The target is the Na+-translocating membrane potential-generating system MpsC domain-containing protein from Leptolyngbyaceae.

Target sequence, possibly a single domain: MEGTVSNPPIVSSAASSSTASQTAGQLEREISQKMQALYKQQLGHQPGKVSCQLFDATLVVVLEDSITQPEQLLLEKGQTKLAEQVRADLSQAMMSPVKSLIESILNVEVLDLLSDATIKTKRTGIIAVLSHTPEVRNPEAIPKIKK

Starting minibinder: HLRYPARAAVVTRRILEAGGDNAAELLDETEQVFVEVIRGDPDATEDDLQAVREVYREAREELARQ

The two are predicted to dock like this:
Amino acid sequence: MEGTVSNPPIVSSAASSSTASQTAGQLEREISQKMQALYKQQLGHQPGKVSCQLFDATLVVVLEDSITQPEQLLLEKGQTKLAEQVRADLSQAMMSPVKSLIESILNVEVLDLLSDATIKTKRTGIIAVLSHTPEVRNPEAIPKIKK
Amino acid sequence: HLRYPARAAVVTRRILEAGGDNAAELLDETEQVFVEVIRGDPDATEDDLQAVREVYREAREELARQ
Repeated sequence: MEGTVSNPPIVSSAASSSTASQTAGQLEREISQKMQALYKQQLGHQPGKVSCQLFDATLVVVLEDSITQPEQLLLEKGQTKLAEQVRADLSQAMMSPVKSLIESILNVEVLDLLSDATIKTKRTGIIAVLSHTPEVRNPEAIPKIKK
Repeated sequence: HLRYPARAAVVTRRILEAGGDNAAELLDETEQVFVEVIRGDPDATEDDLQAVREVYREAREELARQ
């Protein structure tokens, strides 16, 4: 006879199969961590910090220290337009893997990705437009546009 | 893809399209930066390095045709 009883908060077998298992904050942290790893894997350069925030059906991502060394060399050589063009090309090529990562974690479709970078300060910004607000355990924690 | 050779392809293509008098110098200097970055990356392989050098060899051949 198995007399072991799980903690009441983890009665996942019967009641919670139809509800989201993660909070907005847990999903945001997972995206931040996996996004940092994705940039290392894809570009060979790990951003120093990745922050993200859900806002209604939108995800905002900021990557710090995200500019690669060849881009920095071009800038140092006075080749600002070339450095910006290279950054734009790299950002465009990252769109597909970034889209896939976001979709896999949030279980929604990414309808649009917008990205730009400030090379001098080494930041990259991404805005992902989502098909709908992700399902989370704490939906009230996701800020809304209407208010 | 955006691995090291894909990044090198982006950089070299933009240098060639700009077509300035310093294109050869920029190819040499950016290749050296890739080599240094790859050699400092414990996850990079000798295949990454060889692929980057091949991208730069092809870029120099294209520059010579311009």

Every structure and binding outcome here is a computed prediction, and none has been measured.

The first variant combines L2F, G20L and V37E in the binder, and the modelled interface improves. In the N-terminal loop, L2 lies against target Q42, L43, A93 and M94, whereas F2 only grazes Q42. L20 adds a light touch on target Q79 and L82 where glycine had no lasting contact, and E37 rests on target Q69 as valine did. Binder R7 also gains a hydrogen bond to target T68. No single edit can take the credit, and all three pass into the new parent.

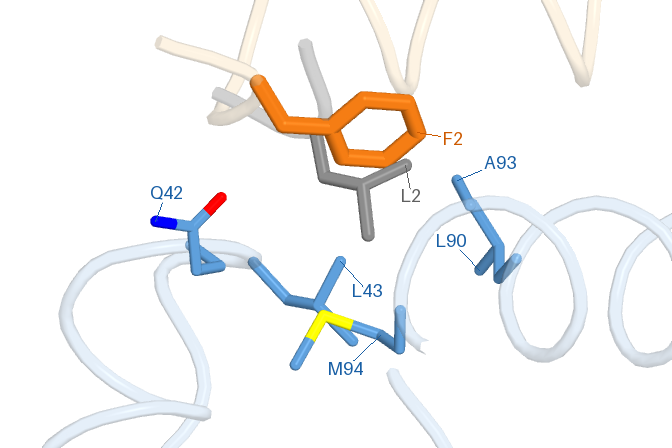
L2F beside target Q42, L43, L90, A93 and M94, with the old side chain gray, the new one orange and target residues blue. Each close-up shows one of several predicted models, with close polar atoms joined by dashes; the text counts only contacts that most of the models share.

R14K, in the binder's first helix, is predicted to be severely damaging. Arginine lies along target L82, Q85 and V86 and forms a salt bridge with D89. Lysine keeps all of this except the L82 contact, a small change that hardly explains so large an effect. Conserving a charge evidently does not guarantee a safe substitution, and the parent keeps R14.

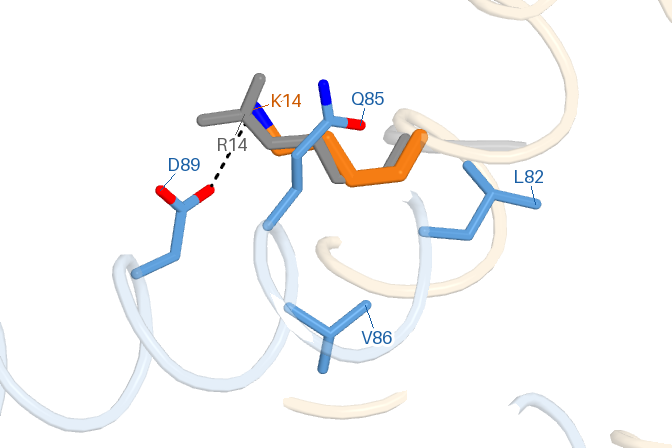
R14K with target L82, Q85, V86 and D89.

With Y4H, E29T and E37V together, the binder is much less likely to bind, by the model. Histidine loses the hydrogen bond that Y4 makes to the backbone of target G44. Threonine gives up the salt bridge from E29 to target K77 and only brushes L73 and K77. V37 still meets Q69, but binder R7 leaves target T68. Losing polar contacts at several sites may add up, though the blame cannot be divided. The parent is unchanged.

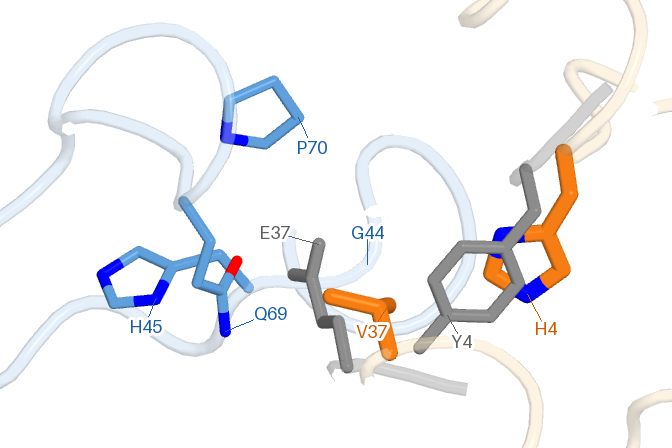
E37V and Y4H near target G44, H45, Q69 and P70.

The next variant carries R14I, L26Q and E37D and is predicted to bind far more weakly. In the parent, these positions meet the target's L82 to D89 stretch, K77 and Q79, and Q69, respectively. The edits remove a positive charge, make a hydrophobic side chain polar and shorten an acid. The variant cannot be placed reliably on the target, so there are no new contacts to interpret, and it is set aside.

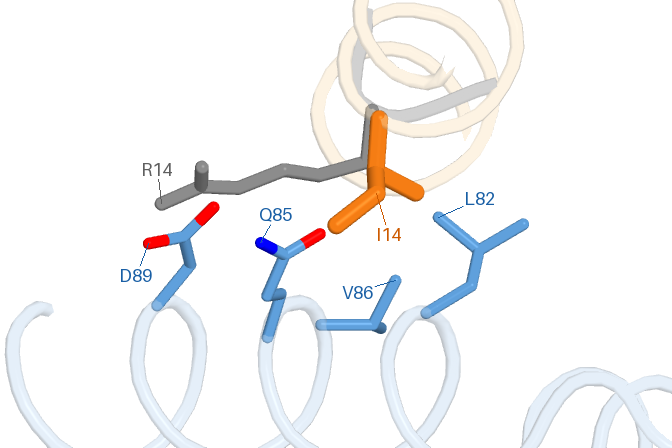
R14I, with the variant laid onto the parent's pose, beside target L82, Q85, V86 and D89.

L20I is predicted to be tolerated, with essentially no change. From the loop between the binder's first two helices, either isomer makes only glancing contact with target Q79 and L82. Binder A18 picks up target L82 and binder L26 picks up L74, without evident benefit. So peripheral a position probably cares little about where its side chain branches. Leucine stays.

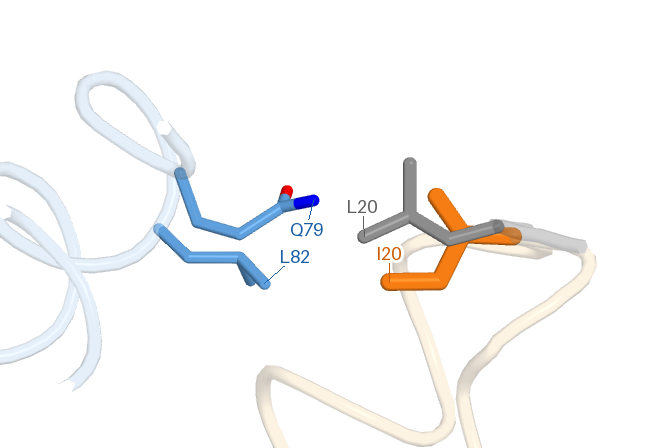
L20I next to target Q79 and L82.

H1S, L20G and T30S together leave the modelled interface about as good as the parent's. Residue 1 trades a faint contact with target Q41 for one with Q42, and G20 gives up leucine's light touch. In the second helix, T30 sits against target L73 and L74, while serine, a methyl group smaller, only skims L73. These contacts appear dispensable, at least in this combination. None of the edits is adopted.

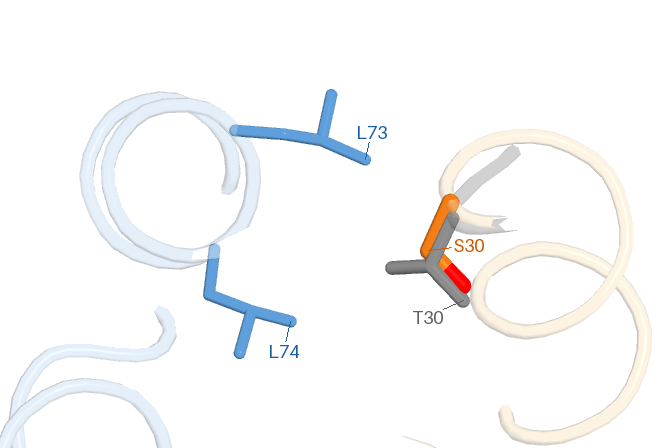
T30S facing target L73 and L74.

The single edit E29S makes no appreciable difference to predicted binding. Glutamate lies against target K77 and pairs with its charge, whereas serine just reaches L73 and K77. A likely reason that the salt bridge can be spared is that binder E25, one helical turn away, also pairs with K77. The parent retains E29.

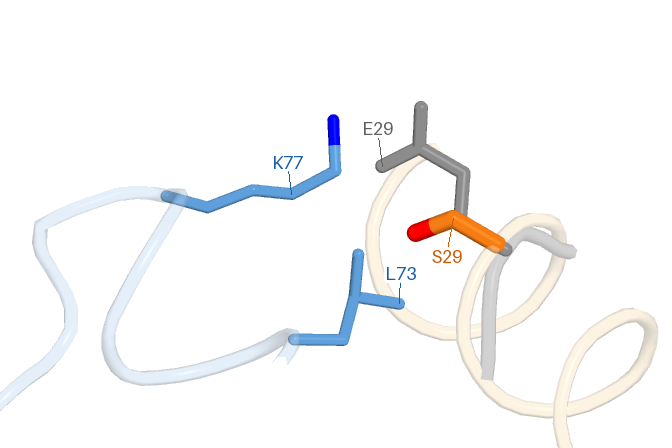
E29S with target L73 and K77.

When Y4N, V33S and E37H are combined, the modelled interface deteriorates sharply. N4 loses tyrosine's hydrogen bond to target G44. V33 nestles against target Q69, P70 and L73, but the smaller, polar serine keeps only slight contact with Q69 and P70. H37 moves from Q69 to G44 and hydrogen bonds to its backbone, while binder R7 loses its bond to T68. Thinner hydrophobic cover around P70 and L73 is one plausible cause, although V33S is not isolated. The variant is dropped.

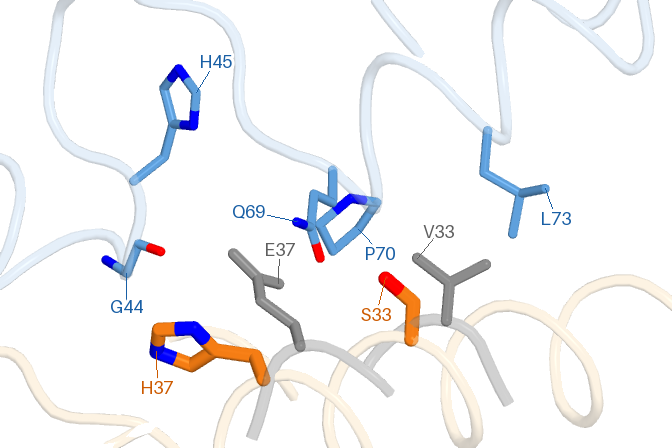
E37H and V33S among target G44, H45, Q69, P70 and L73.

F2Y, E25Q and E29T are predicted to diminish binding greatly. Y2 loses phenylalanine's marginal contact with target Q42, Q25 has no lasting partner, and T29 only grazes L73. Both salt bridges to target K77 are therefore gone, and a new hydrogen bond from binder E37 to the backbone of target Q69 does not make up for the changes. Set beside E29S, this suggests that K77 needs at least one acidic partner, though the other effects of these edits may contribute. The parent stands.

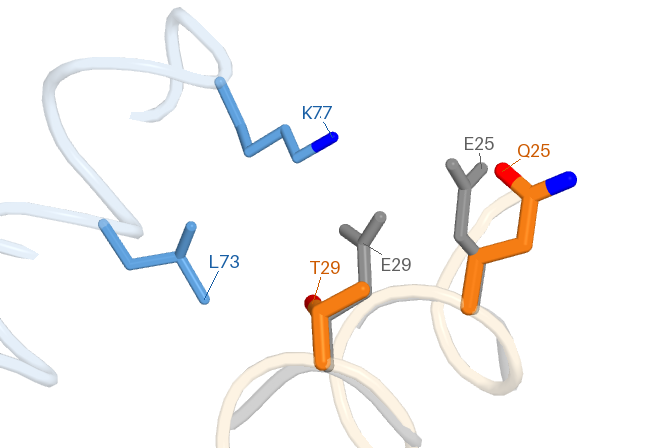
E29T and E25Q beside target L73 and K77.

A variant with F2L, I15D and E29D is far less likely to bind, by the model. Its placement is too uncertain to yield contacts. In the parent, F2 lightly meets target Q42, I15 lightly meets L82, and E29 pairs with K77. Leucine at position 2 is compatible with the starting complex, and position 29 accepts serine, so suspicion falls on I15D, which may put a charge in hydrophobic surroundings. That remains an inference, and no edit is kept.

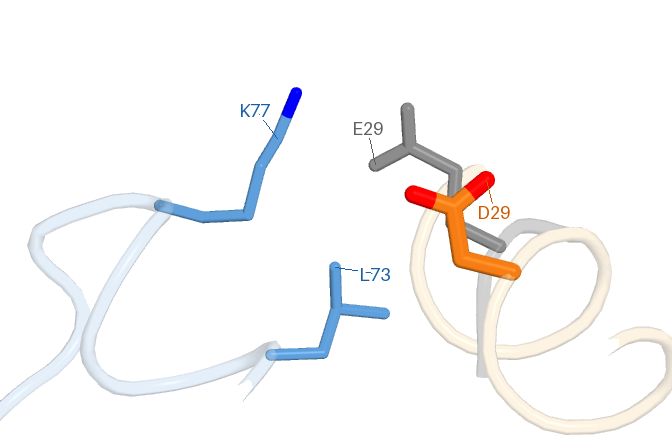
E29D, with the variant superposed on the parent's pose, near target L73 and K77.

The combination of N22T, L26D and D43E is predicted to be damaging. Binder T22 turns a faint contact with target Q79 into a hydrogen bond. Where L26 lies against target K77 and Q79, aspartate makes a salt bridge to the first and a hydrogen bond to the second. Binder E43 loses a slight contact with target K40. New polar bonds must pay for displacing water, and these may be worth less than the leucine's nonpolar surface. The parent remains as it is.

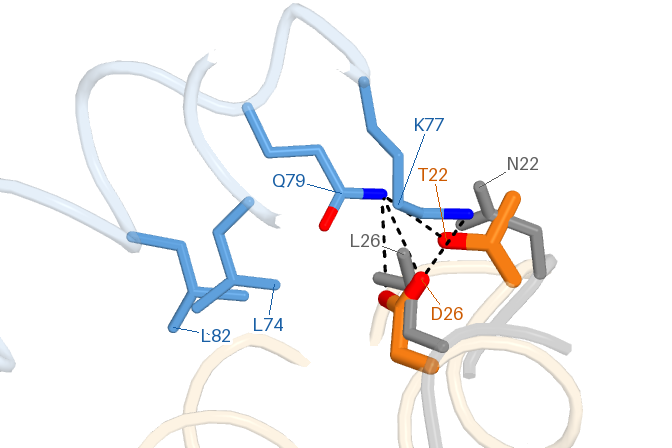
L26D and N22T with target L74, K77, Q79 and L82.

With L26V alone, the binder is predicted to bind more weakly. Valine is still hydrophobic but shorter, and it exchanges leucine's close fit against target K77 and Q79 for glancing contacts with L74 and K77. Binder R7 gains target L90 and binder L20 settles against Q79, without offsetting the loss. Position 26 seems to need reach as well as nonpolar character, so leucine is retained.

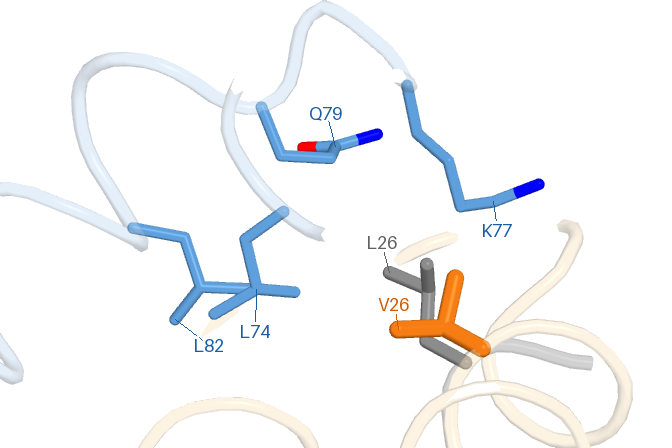
L26V amid target L74, K77, Q79 and L82.

E25W makes the modelled interface deteriorate badly. Tryptophan lies against target K77 in place of glutamate's salt bridge, and the effect spreads: binder L26 and E29 both lose K77, including the E29 salt bridge. Binder A18 does gain target L82. The bulky ring probably displaces the lysine from its other partners, again leaving it without an acid. E25 stays.

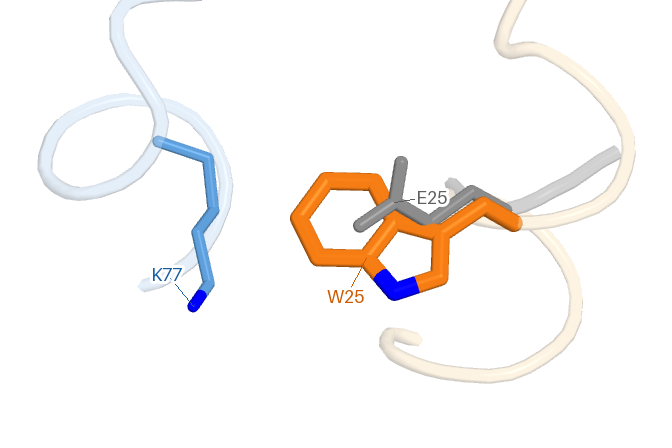
E25W against target K77.

R14P is predicted to boost binding. Of arginine's contacts with target L82, Q85, V86 and D89, proline keeps only Q85. Binder Y4 also loses its hydrogen bond to target G44, and binder R7 leaves T68. The contacts do not explain the gain. Proline usually disrupts a helix and might alter how this one sits, but that is conjecture. The result does show that these lost contacts are not essential in the model, and this variant becomes the parent.

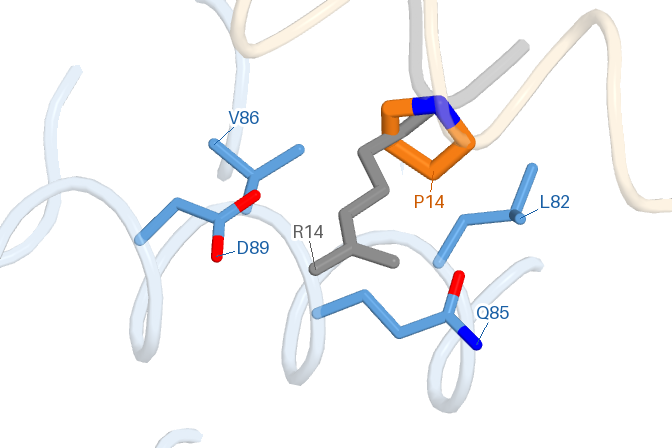
R14P alongside target L82, Q85, V86 and D89.

On this parent, R7N is predicted to diminish binding. R7, in the first helix, rests on target L43 and hydrogen bonds to its backbone, whereas the shorter asparagine bonds to the backbone of Q42 instead. Binder F2, which in this parent lies against target L43 and L90, loses both. Binder R3 gains Q42 and E37 gains Q69, but uncovering the two target leucines probably costs more. Arginine is kept.

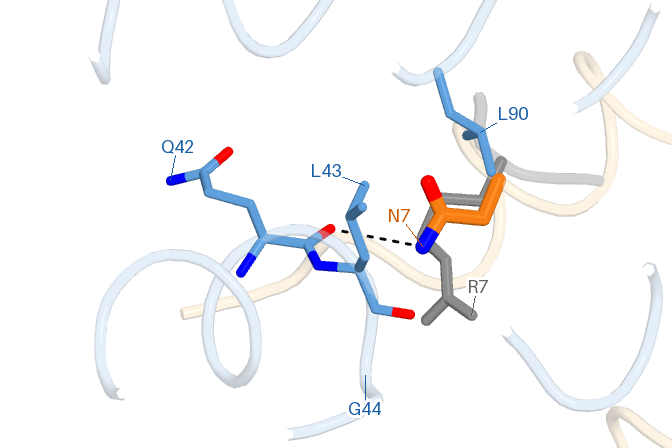
R7N with target Q42, L43, G44 and L90.

Combining H1Y, R7N and P14R is predicted to be tolerated, on a par with the parent. Residue 1 shifts its faint contact from target Q42 to Q41. R14 regains target V86 and the D89 salt bridge, and E37 meets Q69. This time N7 hydrogen bonds to the backbones of both Q42 and L43 and lies against L43 and L90. Covering those leucines may be why asparagine is acceptable here, although which companion edit permits it is unresolved. The parent is not replaced.

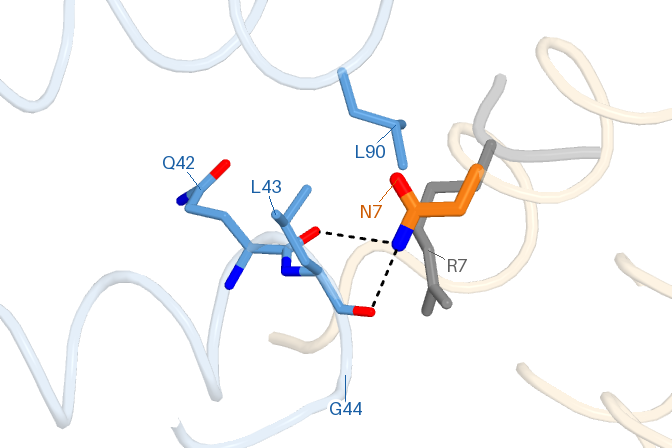
R7N, in the three-edit variant, near target Q42, L43, G44 and L90.

The best design overall carries L2F, R14P, G20L and V37E. Its interface is modelled with confidence, and it is predicted to bind much more tightly than the starting minibinder.

Final sequence: HFRYPARAAVVTRPILEAGLDNAAELLDETEQVFVEEIRGDPDATEDDLQAVREVYREAREELARQ

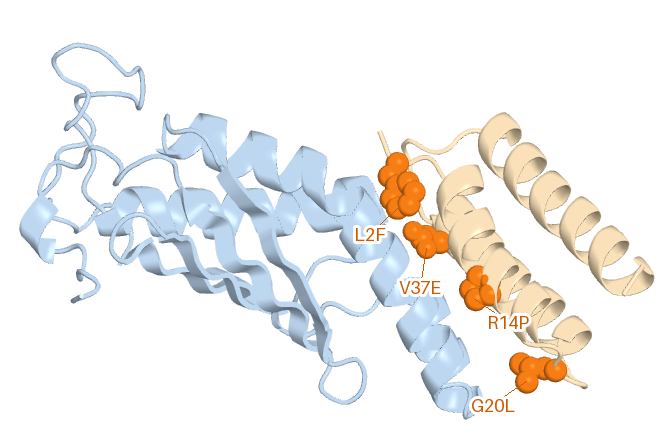
The whole final complex, with the target pale blue, the binder pale orange and side chains that differ from the start as orange spheres.

The predictions favor a binder that covers the target's hydrophobic residues and pairs with the charges beside them. Binder F2 lies against target Q42, L43, L90 and A93, and R7 rests on L43 while bonding to its backbone. V10 and V11 cover target V86, with V10 also reaching D89 and L90, and R13 supplies the salt bridge to D89. From the second helix, T30, V33 and F34 cover target Q69, P70, L73 and L74. Of these positions, only 7 is tested alone, and there arginine is preferred.

Around target K77, the predictions favor an acid at binder position 25 and a hydrophobic side chain of leucine's length at 26, with the acid at 29 optional while E25 remains. Position 14 does best with proline and accepts arginine, while positions 1, 20 and 30 appear forgiving. The changes to avoid are lysine at 14, a bulky ring at 25, valine at 26, asparagine at 7 on its own, and leaving K77 without an acidic partner. On the weaker evidence of combined edits, polar residues at 15, 26 and 33 are also disfavored.